Scientist: The target is mouse C-type lectin domain family 4 member K: MAGILEMVARGWKYFSGNFYYFSRTPKTWYSAEQFCISRKAHLTSVSSESEQKFLYKAADGIPHWIGLTKAGSEGDWYWVDQTSFNKEQSRRFWIPGEPNNAGNNEHCANIRVSALKSWNDGPCDNTFLFICKRPYVQTTEGTWSHPQFEK
The starting design is a 73-residue minibinder: NREMEREVRKYVRIMRKFTLDQLESLKRILKAKLKNGSKNQEMIKELKRELEKLIREKEREERRHGGHHHRRR

Predicted complex (target, then binder):
Amino acid sequence: MAGILEMVARGWKYFSGNFYYFSRTPKTWYSAEQFCISRKAHLTSVSSESEQKFLYKAADGIPHWIGLTKAGSEGDWYWVDQTSFNKEQSRRFWIPGEPNNAGNNEHCANIRVSALKSWNDGPCDNTFLFICKRPYVQTTEGTWSHPQFEK
Amino acid sequence: NREMEREVRKYVRIMRKFTLDQLESLKRILKAKLKNGSKNQEMIKELKRELEKLIREKEREERRHGGHHHRRR
């Protein structure tokens, strides 16, 4: 219980089994991921239309890094949190014409607009706000003062 | 029991500092914990009752333009 209150007090939002943190300070994609890791999270994946809708509404038209990246111009896109990336099902989330890999240097994705089709690829060294995602694990909430392996 | 009551009072004190949006988010979490049979069901039920009471208090304060509703000692 205290951990939930702390997450809510620190500004983490709850949606469908996960906590999400919308940053107040812009960072490069890698610095943003390092920040998320320090909070036991990752830059967010998107696994459903309902999750995408929650994210783009909360981002409110301001660009936010998400956890989608690729290794070089020829690499495949993947979620940094290791959620499986489905290219065909994700087509509905890219802004029309994206990813375009302008200048062969656009290897990270952000939610850019408040719409279902809101992803844009961009240089990972750009600074944007960002979204961390951390699963909510219910099994530990009631045992904070009573460790699992007391015996 | 008294330990549960002390913990509930501690959490209610923290929750009094939350915004309505934070309280509504917490209410959704507590409802999910009750529905899924999480541990400490009795404490969660008591917290939910206190949370709903606190939400009603804050809604009344906001209806009266909150800024004038400051409890004096």
């Amino acid at each position: 219980m205290a951990g939930i209150l702390e997450m809510v007090a620190r500004g983490w939002k709850y949606f469908s089994g996960n906590f999400y943190y919308f940053s107040r300070t812009p960072k490069t994609w890698y610095s943003a991921e390092q920040f998320c890791i320090s909070r036991k999270a990752h830059l967010t994946s998107v696994s459903s239309e309902s999750e995408q809708k929650f994210l783009y509404k909360a981002a409110d038209g301001i660009p936010h890094w998400i956890g989608l990246t690729k290794a070089g111009s020829e690499g495949d896109w993947y979620w940094v949190d290791q959620t499986s990336f489905n290219k065909e099902q994700s087509r509905r989330f890219w802004i029309p014409g994206e990813p375009n890999n302008a200048g062969n240097n656009e290897h990270c994705a952000n939610i850019r607009v408040s719409a279902l089709k809101s992803w844009n690829d961009g240089p990972c060294d750009n600074t944007f706000l960002f979204i961390c995602k951390r699963p909510y694990v219910q099994t530990t909430e009631g045992t904070w003062s009573h460790p699992q392996f007391e015996k | 029991n008294r330990e549960m009551e002390r913990e509930v009072r501690k959490y209610v004190r923290i929750m009094r500092k939350f915004t309505l949006d934070q309280l509504e988010s917490l209410k959704r979490i507590l409802k999910a914990k009750l529905k899924n049979g999480s541990k400490n069901q009795e404490m969660i039920k008591e917290l939910k009752r206190e949370l709903e009471k606190l939400i009603r208090e804050k809604e009344r304060e906001e209806r009266r333009h909150g800024g004038h509703h400051h409890r004096r000692r």
How does it sit?

Colleague: All structures and outcomes here are computed, not measured. Binder Tyr11, Ile14, Met15, Phe18 and Leu26 gather around Leu5 on the target's first helix. Binder Gln22 hydrogen-bonds to target Val8, while Ile29 rests against target Ile4, Tyr14, Phe19 and Tyr136.

Scientist: One candidate changes the binder's glutamine 22 to leucine, serine 25 to asparagine and asparagine 40 to aspartate. Gln22 bonds to target Val8's backbone, Ser25 grazes target Tyr14, and Asn40 has no steady partner. Should it bind worse than the start?

Colleague: Yes, it is predicted to, and no reliable pose emerges. Leucine cannot make Gln22's hydrogen bond, though the other mutations may contribute.

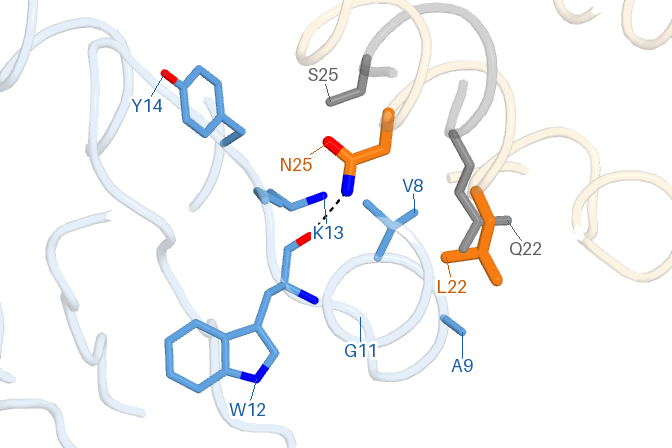
Glutamine 22 to leucine and serine 25 to asparagine near target Val8 and Tyr14, with old side chains gray, new ones orange and target residues blue. Throughout, dashed lines are the polar contacts of just the one model drawn; the text counts only contacts that most of the models share.

Scientist: Should glutamine 22 to tryptophan alone, at that same Val8 contact, go into affinity maturation?

Colleague: No, it is predicted to undermine binding, and its placement is uncertain. The bulky ring probably cannot replace the amide's backbone bond.

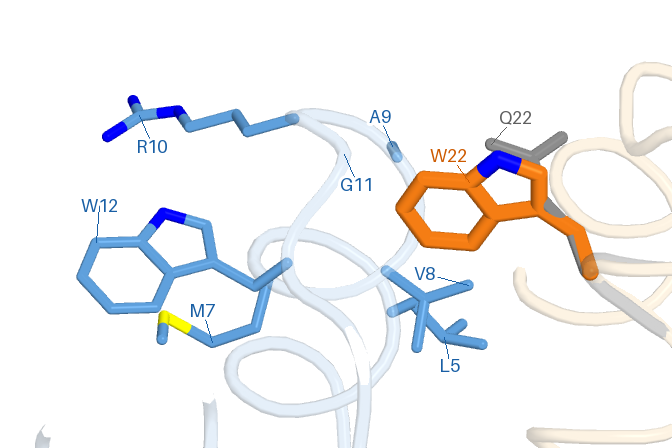
Glutamine 22 to tryptophan, overlaid on the earlier pose near target Val8 and Ala9.

Scientist: What do you expect from arginine 16 to lysine, leucine 30 to serine and isoleucine 44 to threonine? Only Leu30 has a steady contact, target Met1.

Colleague: Stronger predicted binding, so this becomes the incumbent, our best so far. The pose shifts: Ser30 and Tyr11 meet target Trp144, and Thr44 brushes it. Binder Ile14 gains target Phe149, and Asp21 forms a salt bridge with target Lys13, while Lys33's bond to target Tyr136 goes. The smaller side chains may jointly make room for Trp144.

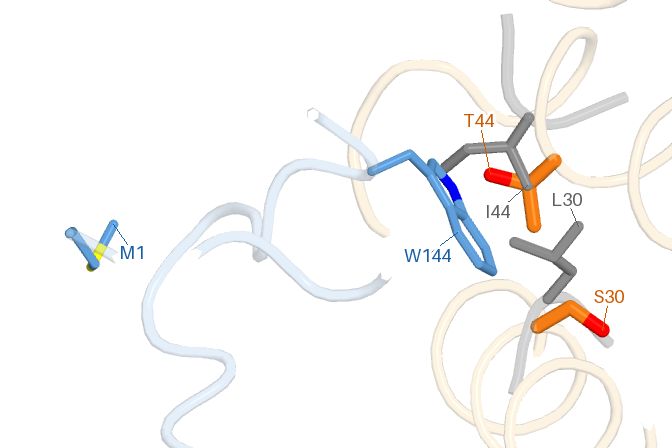
Leucine 30 to serine and isoleucine 44 to threonine, with target Met1 and Trp144.

Scientist: Take lysine 10 to isoleucine, leucine 26 to valine and lysine 33 to valine. Lys10 touches target Phe149, Leu26 target Leu5 and Val8, and Lys33 target Ile4, Trp144 and Gly142's backbone. Weaker or stronger?

Colleague: Roughly equal in the prediction, so the incumbent stays. Positions 10 and 33 lose contacts, but Val26 keeps its partners and, like Thr44, settles against target Trp144. Gains and losses may cancel.

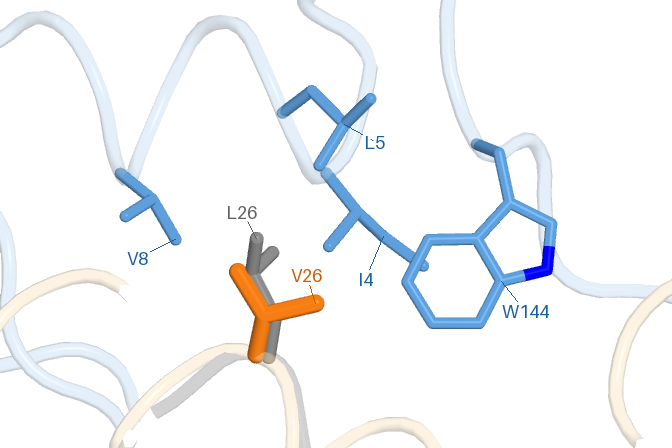
Leucine 26 to valine among target Leu5, Val8 and Trp144.

Scientist: Do leucine 26 to methionine, isoleucine 29 to valine and threonine 44 to lysine hurt or help? Leu26 covers target Leu5 and Val8, Ile29 target Ile4, Tyr14 and Phe19, and Thr44 skims target Trp144.

Colleague: They hurt predicted binding badly, leaving no dependable pose. Valine may underfill the hydrophobic patch, or lysine may crowd Trp144.

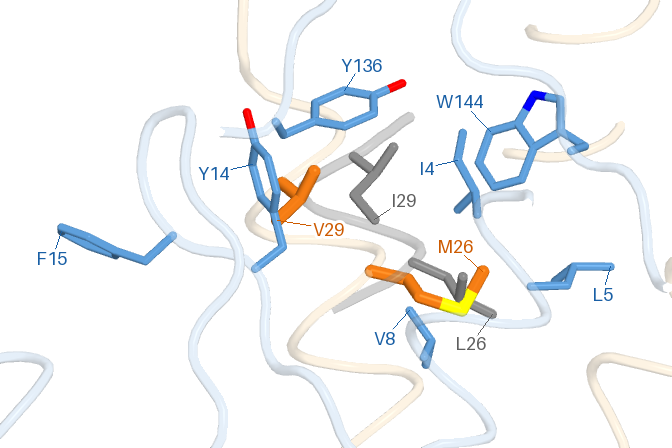
Isoleucine 29 to valine and leucine 26 to methionine, overlaid on the earlier pose near target Ile4, Leu5 and Tyr14.

Scientist: Would lysine 10 to tyrosine, serine 38 to alanine and lysine 39 to phenylalanine bind worse? Lys10 meets target Phe149; in the binder's loop, Ser38 grazes target Gln138 and Lys39 holds nothing steadily.

Colleague: Yes, far worse by prediction, with no trustworthy pose. Those few contacts don't explain so large a drop.

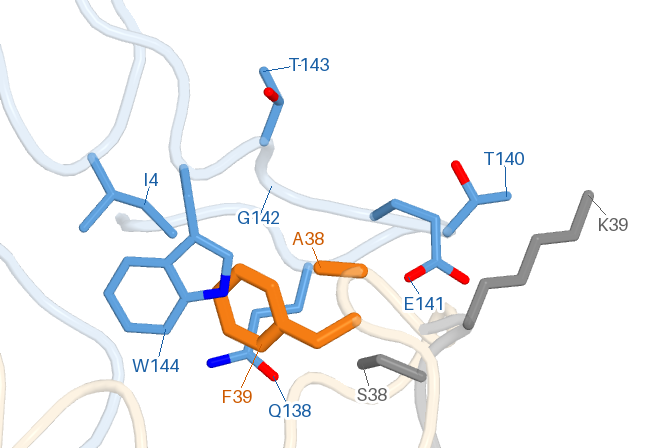
Serine 38 to alanine and lysine 39 to phenylalanine, overlaid on the earlier pose near target Gln138 and Gly142.

Scientist: Should we advance leucine 26 to tryptophan, isoleucine 29 to phenylalanine and arginine 71 to asparagine? The first two cover the target's hydrophobic patch from Leu5 to Phe19; Arg71 has no stable contact.

Colleague: No, modelled binding falls sharply and the pose is unresolved. Two large rings plausibly overfill space suited to aliphatic side chains.

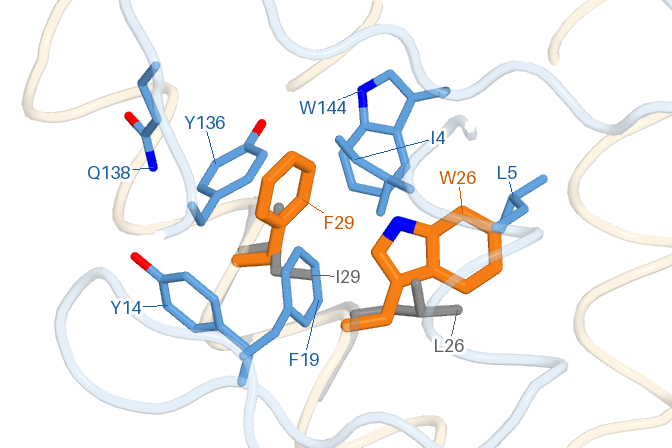
Isoleucine 29 to phenylalanine and leucine 26 to tryptophan, overlaid on the earlier pose near target Ile4, Leu5 and Phe19.

Scientist: What would isoleucine 29 to tyrosine do alone, where Ile29 meets target Ile4, Tyr14 and Phe19?

Colleague: It is expected to weaken binding greatly, with no convincing pose. This isolates position 29, where a long, flat ring with a hydroxyl probably fits poorly in place of a compact, branched hydrocarbon.

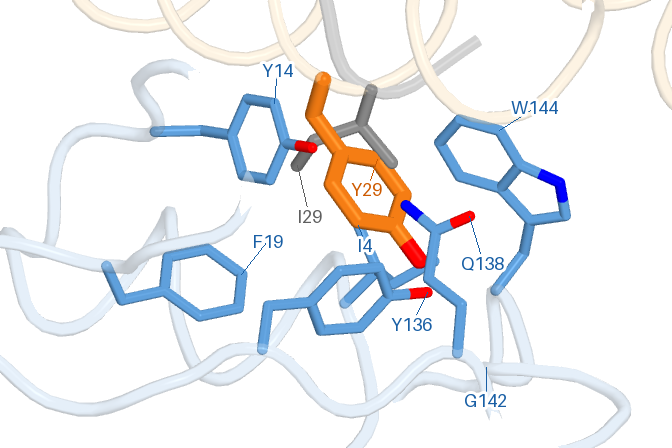
Isoleucine 29 to tyrosine, overlaid on the earlier pose near target Ile4, Tyr14 and Phe19.

Scientist: Consider threonine 44 to isoleucine, lysine 58 to histidine and arginine 71 to asparagine. Only Thr44 reaches the target, lightly, at Trp144. Weaker or stronger?

Colleague: Much weaker, the prediction says, and the binder has no clear placement. Restoring the original isoleucine may obstruct Trp144 in the shifted pose, but it isn't tested alone.

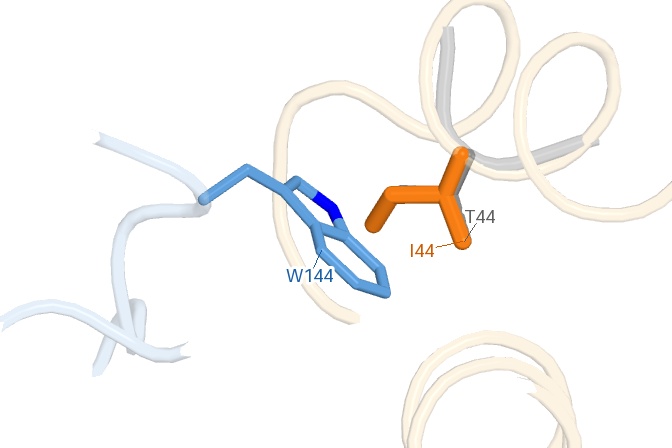
Threonine 44 to isoleucine, overlaid on the earlier pose beside target Trp144.

Scientist: Do lysine 10 to glutamate, isoleucine 29 to glutamine and arginine 71 to leucine hurt or help? Lys10 lies against target Phe149, Ile29 fills its hydrophobic patch, and Arg71 is free.

Colleague: They hurt predicted binding severely; no firm pose appears. Burying a polar amide is a likely cost, and Glu10 might also repel target Glu150.

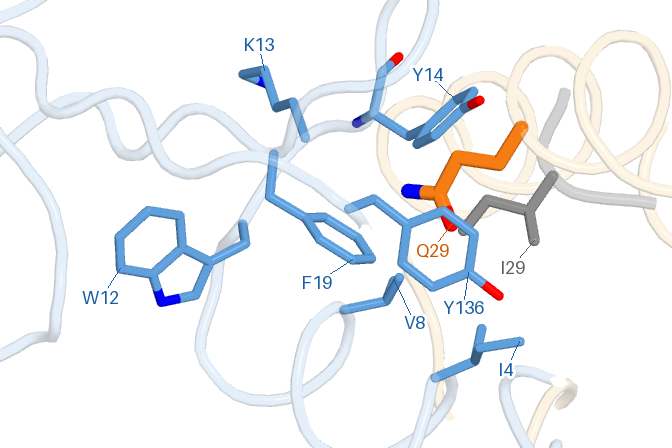
Isoleucine 29 to glutamine, overlaid on the earlier pose near target Ile4, Tyr14 and Phe19.

Scientist: Should tyrosine 11 to valine, serine 25 to tyrosine and alanine 32 to leucine bind worse? Tyr11 spans target Leu5, Trp144, Ser145 and Phe149. Ser25 bonds to target Tyr14's backbone, and Ala32 rests on that residue.

Colleague: Yes, far worse as modelled, without a credible pose. Valine probably cannot span Tyr11's partners, and both larger residues may crowd target Tyr14.

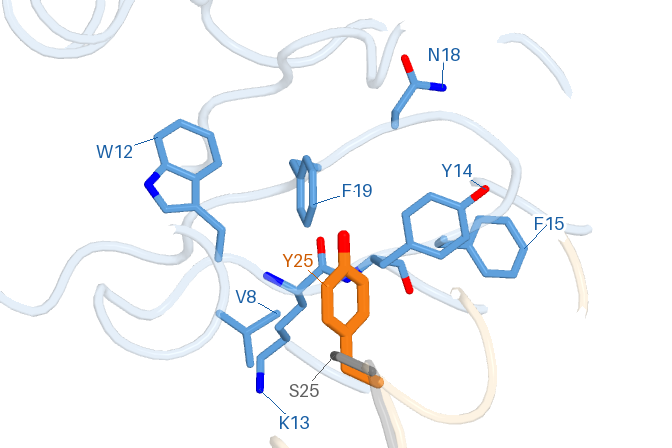
Serine 25 to tyrosine, overlaid on the earlier pose near target Lys13 and Tyr14.

Scientist: Should asparagine 36 to glutamine, methionine 43 to isoleucine and threonine 44 to methionine go forward? Asn36 brushes target Gln138, the others target Trp144.

Colleague: No, they are predicted to undermine binding heavily, and the pose is uncertain. Such light contacts explain little, though a larger residue 44 may again crowd Trp144.

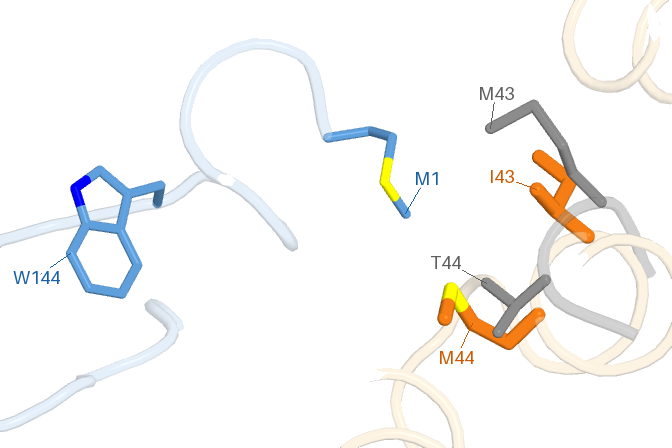
Threonine 44 to methionine and methionine 43 to isoleucine, with target Met1 and Trp144.

Scientist: What about tyrosine 11 to phenylalanine, arginine 13 to glutamine and alanine 32 to leucine? Tyr11 reaches from target Leu5 to Phe149, Arg13 has no steady partner, and Ala32 touches target Tyr14.

Colleague: Expect much weaker binding, with no settled pose. Tyr11's hydroxyl could matter, or Leu32 could be too big. Both candidates altering Tyr11 carry Leu32, so the causes can't be separated.

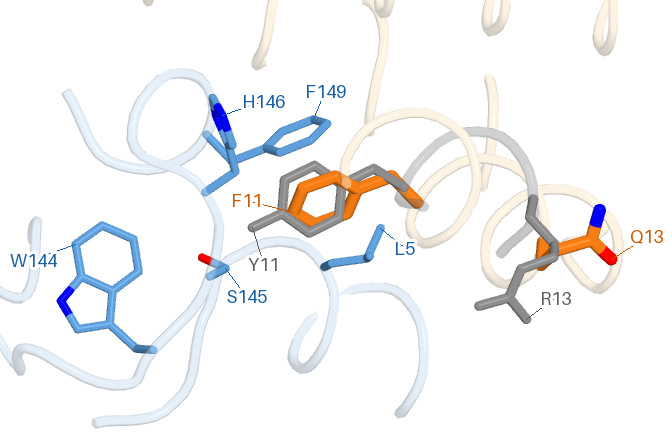
Tyrosine 11 to phenylalanine and arginine 13 to glutamine, with target Leu5, Trp144 and Phe149.

Scientist: Would serine 25 to threonine, where Ser25 bonds to target Tyr14's backbone, be weaker or stronger?

Colleague: Stronger, by prediction, making it the incumbent. Thr25 nestles against target Val8, Lys13 and Tyr14, although the backbone bond disappears and binder Arg28 loosens from Tyr14. One extra methyl probably fills a small gap that asparagine or tyrosine would suit less well.

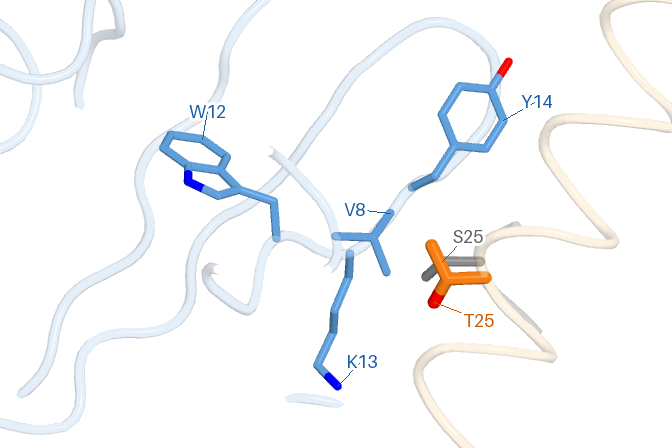
Serine 25 to threonine among target Val8, Lys13 and Tyr14.

Scientist: Do lysine 27 to leucine, arginine 28 to isoleucine and lysine 33 to leucine hurt or help? Lys27 is free, Arg28 grazes target Tyr14, and Lys33 touches target Ile4 and Trp144.

Colleague: They help predicted binding, and all three carry forward. Ile28 lies on target Tyr14, Leu33 meets target Tyr136 and Trp144, and Thr44 now hydrogen-bonds to Trp144. Leu27 has no steady contact. Hydrocarbon probably suits these aromatic surfaces better than charge, though the credit is shared.

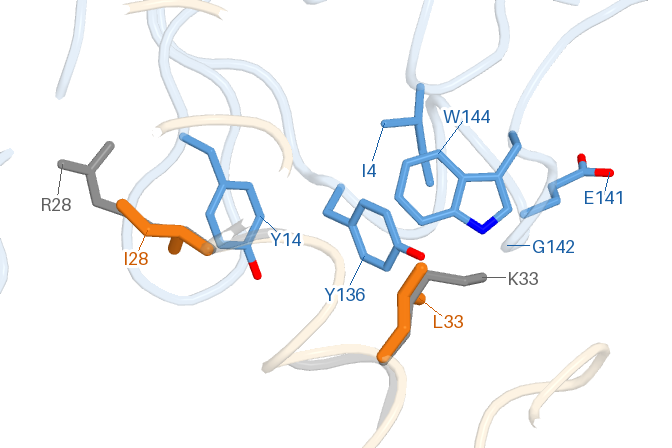
Lysine 33 to leucine and arginine 28 to isoleucine, with target Tyr14, Tyr136 and Trp144.

Scientist: Would isoleucine 28 to leucine, leucine 33 to isoleucine and threonine 44 to arginine, replacing those contacts with target Tyr14, Tyr136 and Trp144, bind worse?

Colleague: Yes, far worse in the prediction. Leu28 and Ile33 only skim the target, and Arg44 loses the Trp144 bond, just brushing target Gly142. Binder Ala32 and Leu47 lose their packing too. Despite a new bond from Asn36 to target Gln138, the altered shapes seem to loosen the fit.

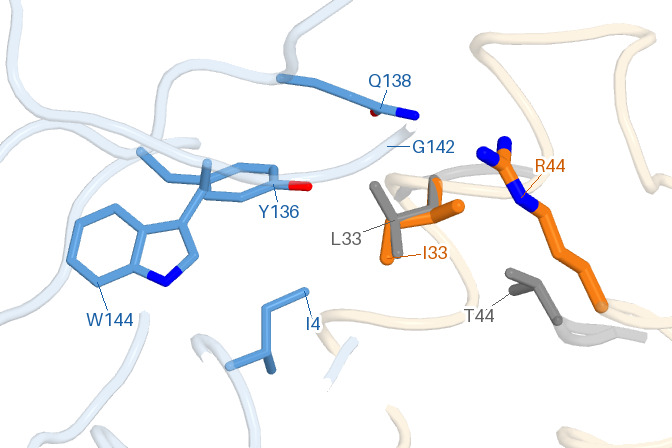
Leucine 33 to isoleucine and threonine 44 to arginine, with target Tyr136, Gly142 and Trp144.

Scientist: Should glutamine 22 to isoleucine, leucine 26 to phenylalanine and isoleucine 29 to valine go into maturation? They currently hold target Val8's backbone, Leu5 and Val8, and Ile4, Tyr14 and Phe19, respectively.

Colleague: No, predicted binding drops steeply. Val29 keeps its partners, and Phe26 and Tyr11 add contacts with target Trp144. But Ile22 lacks the backbone bond, and binder Phe18 leaves target Leu5 and Val8. Those losses probably outweigh the gains.

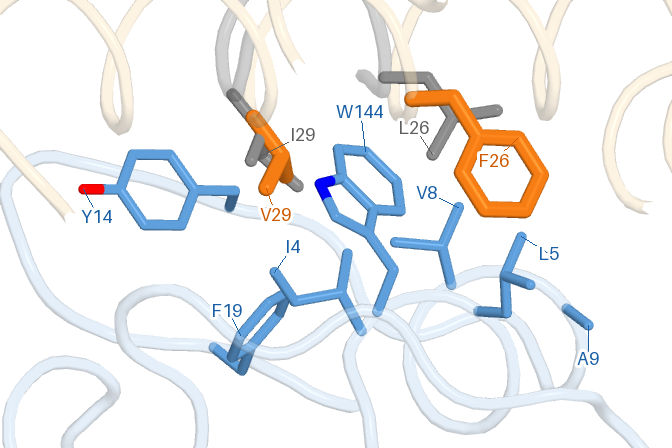
Leucine 26 to phenylalanine and isoleucine 29 to valine among target Leu5, Val8 and Tyr14.

Scientist: Which design is best overall?

Colleague: The one carrying Lys16, Thr25, Leu27, Ile28, Ser30, Leu33 and Thr44. Its modelled interface is confident, and its predicted binding far exceeds the start's: NREMEREVRKYVRIMKKFTLDQLETLLIISKALLKNGSKNQEMTKELKRELEKLIREKEREERRHGGHHHRRR

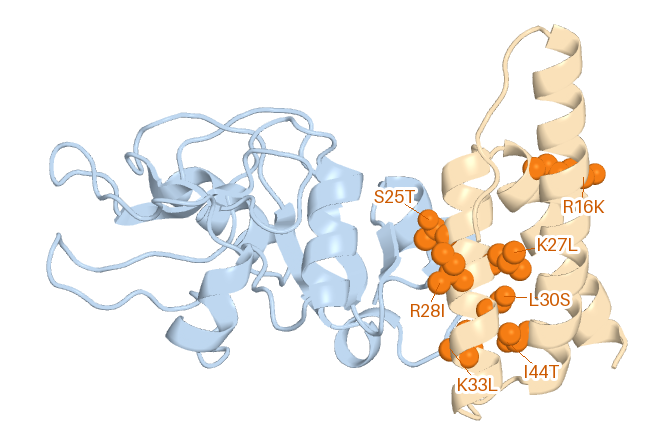
The final complex, target pale blue and binder pale orange, with side chains differing from the start as orange spheres.

Scientist: What does this target want from a binder?

Colleague: The predictions favor hydrophobic cover of target Leu5 and Val8 by binder Tyr11, Ile14, Met15, Phe18 and Leu26, with Gln22 bonding to Val8's backbone. They favor compact threonine at 25, isoleucine at 29, and Ile28 and Ala32 against target Tyr14. Binder Asp21 and Lys10 pair with target Lys13 and Glu150. Around target Trp144, they favor small, polar Ser30 and Thr44 alongside Leu33 and Leu47. That tryptophan, Phe149 and Glu150 belong to what looks like a purification tag, so those contacts may not carry over to the native protein.

The clearest things to avoid are tryptophan at 22 and tyrosine at 29. Evidence from combined mutations also argues against other replacements at either position, and against bulk at 25, 32 or 44.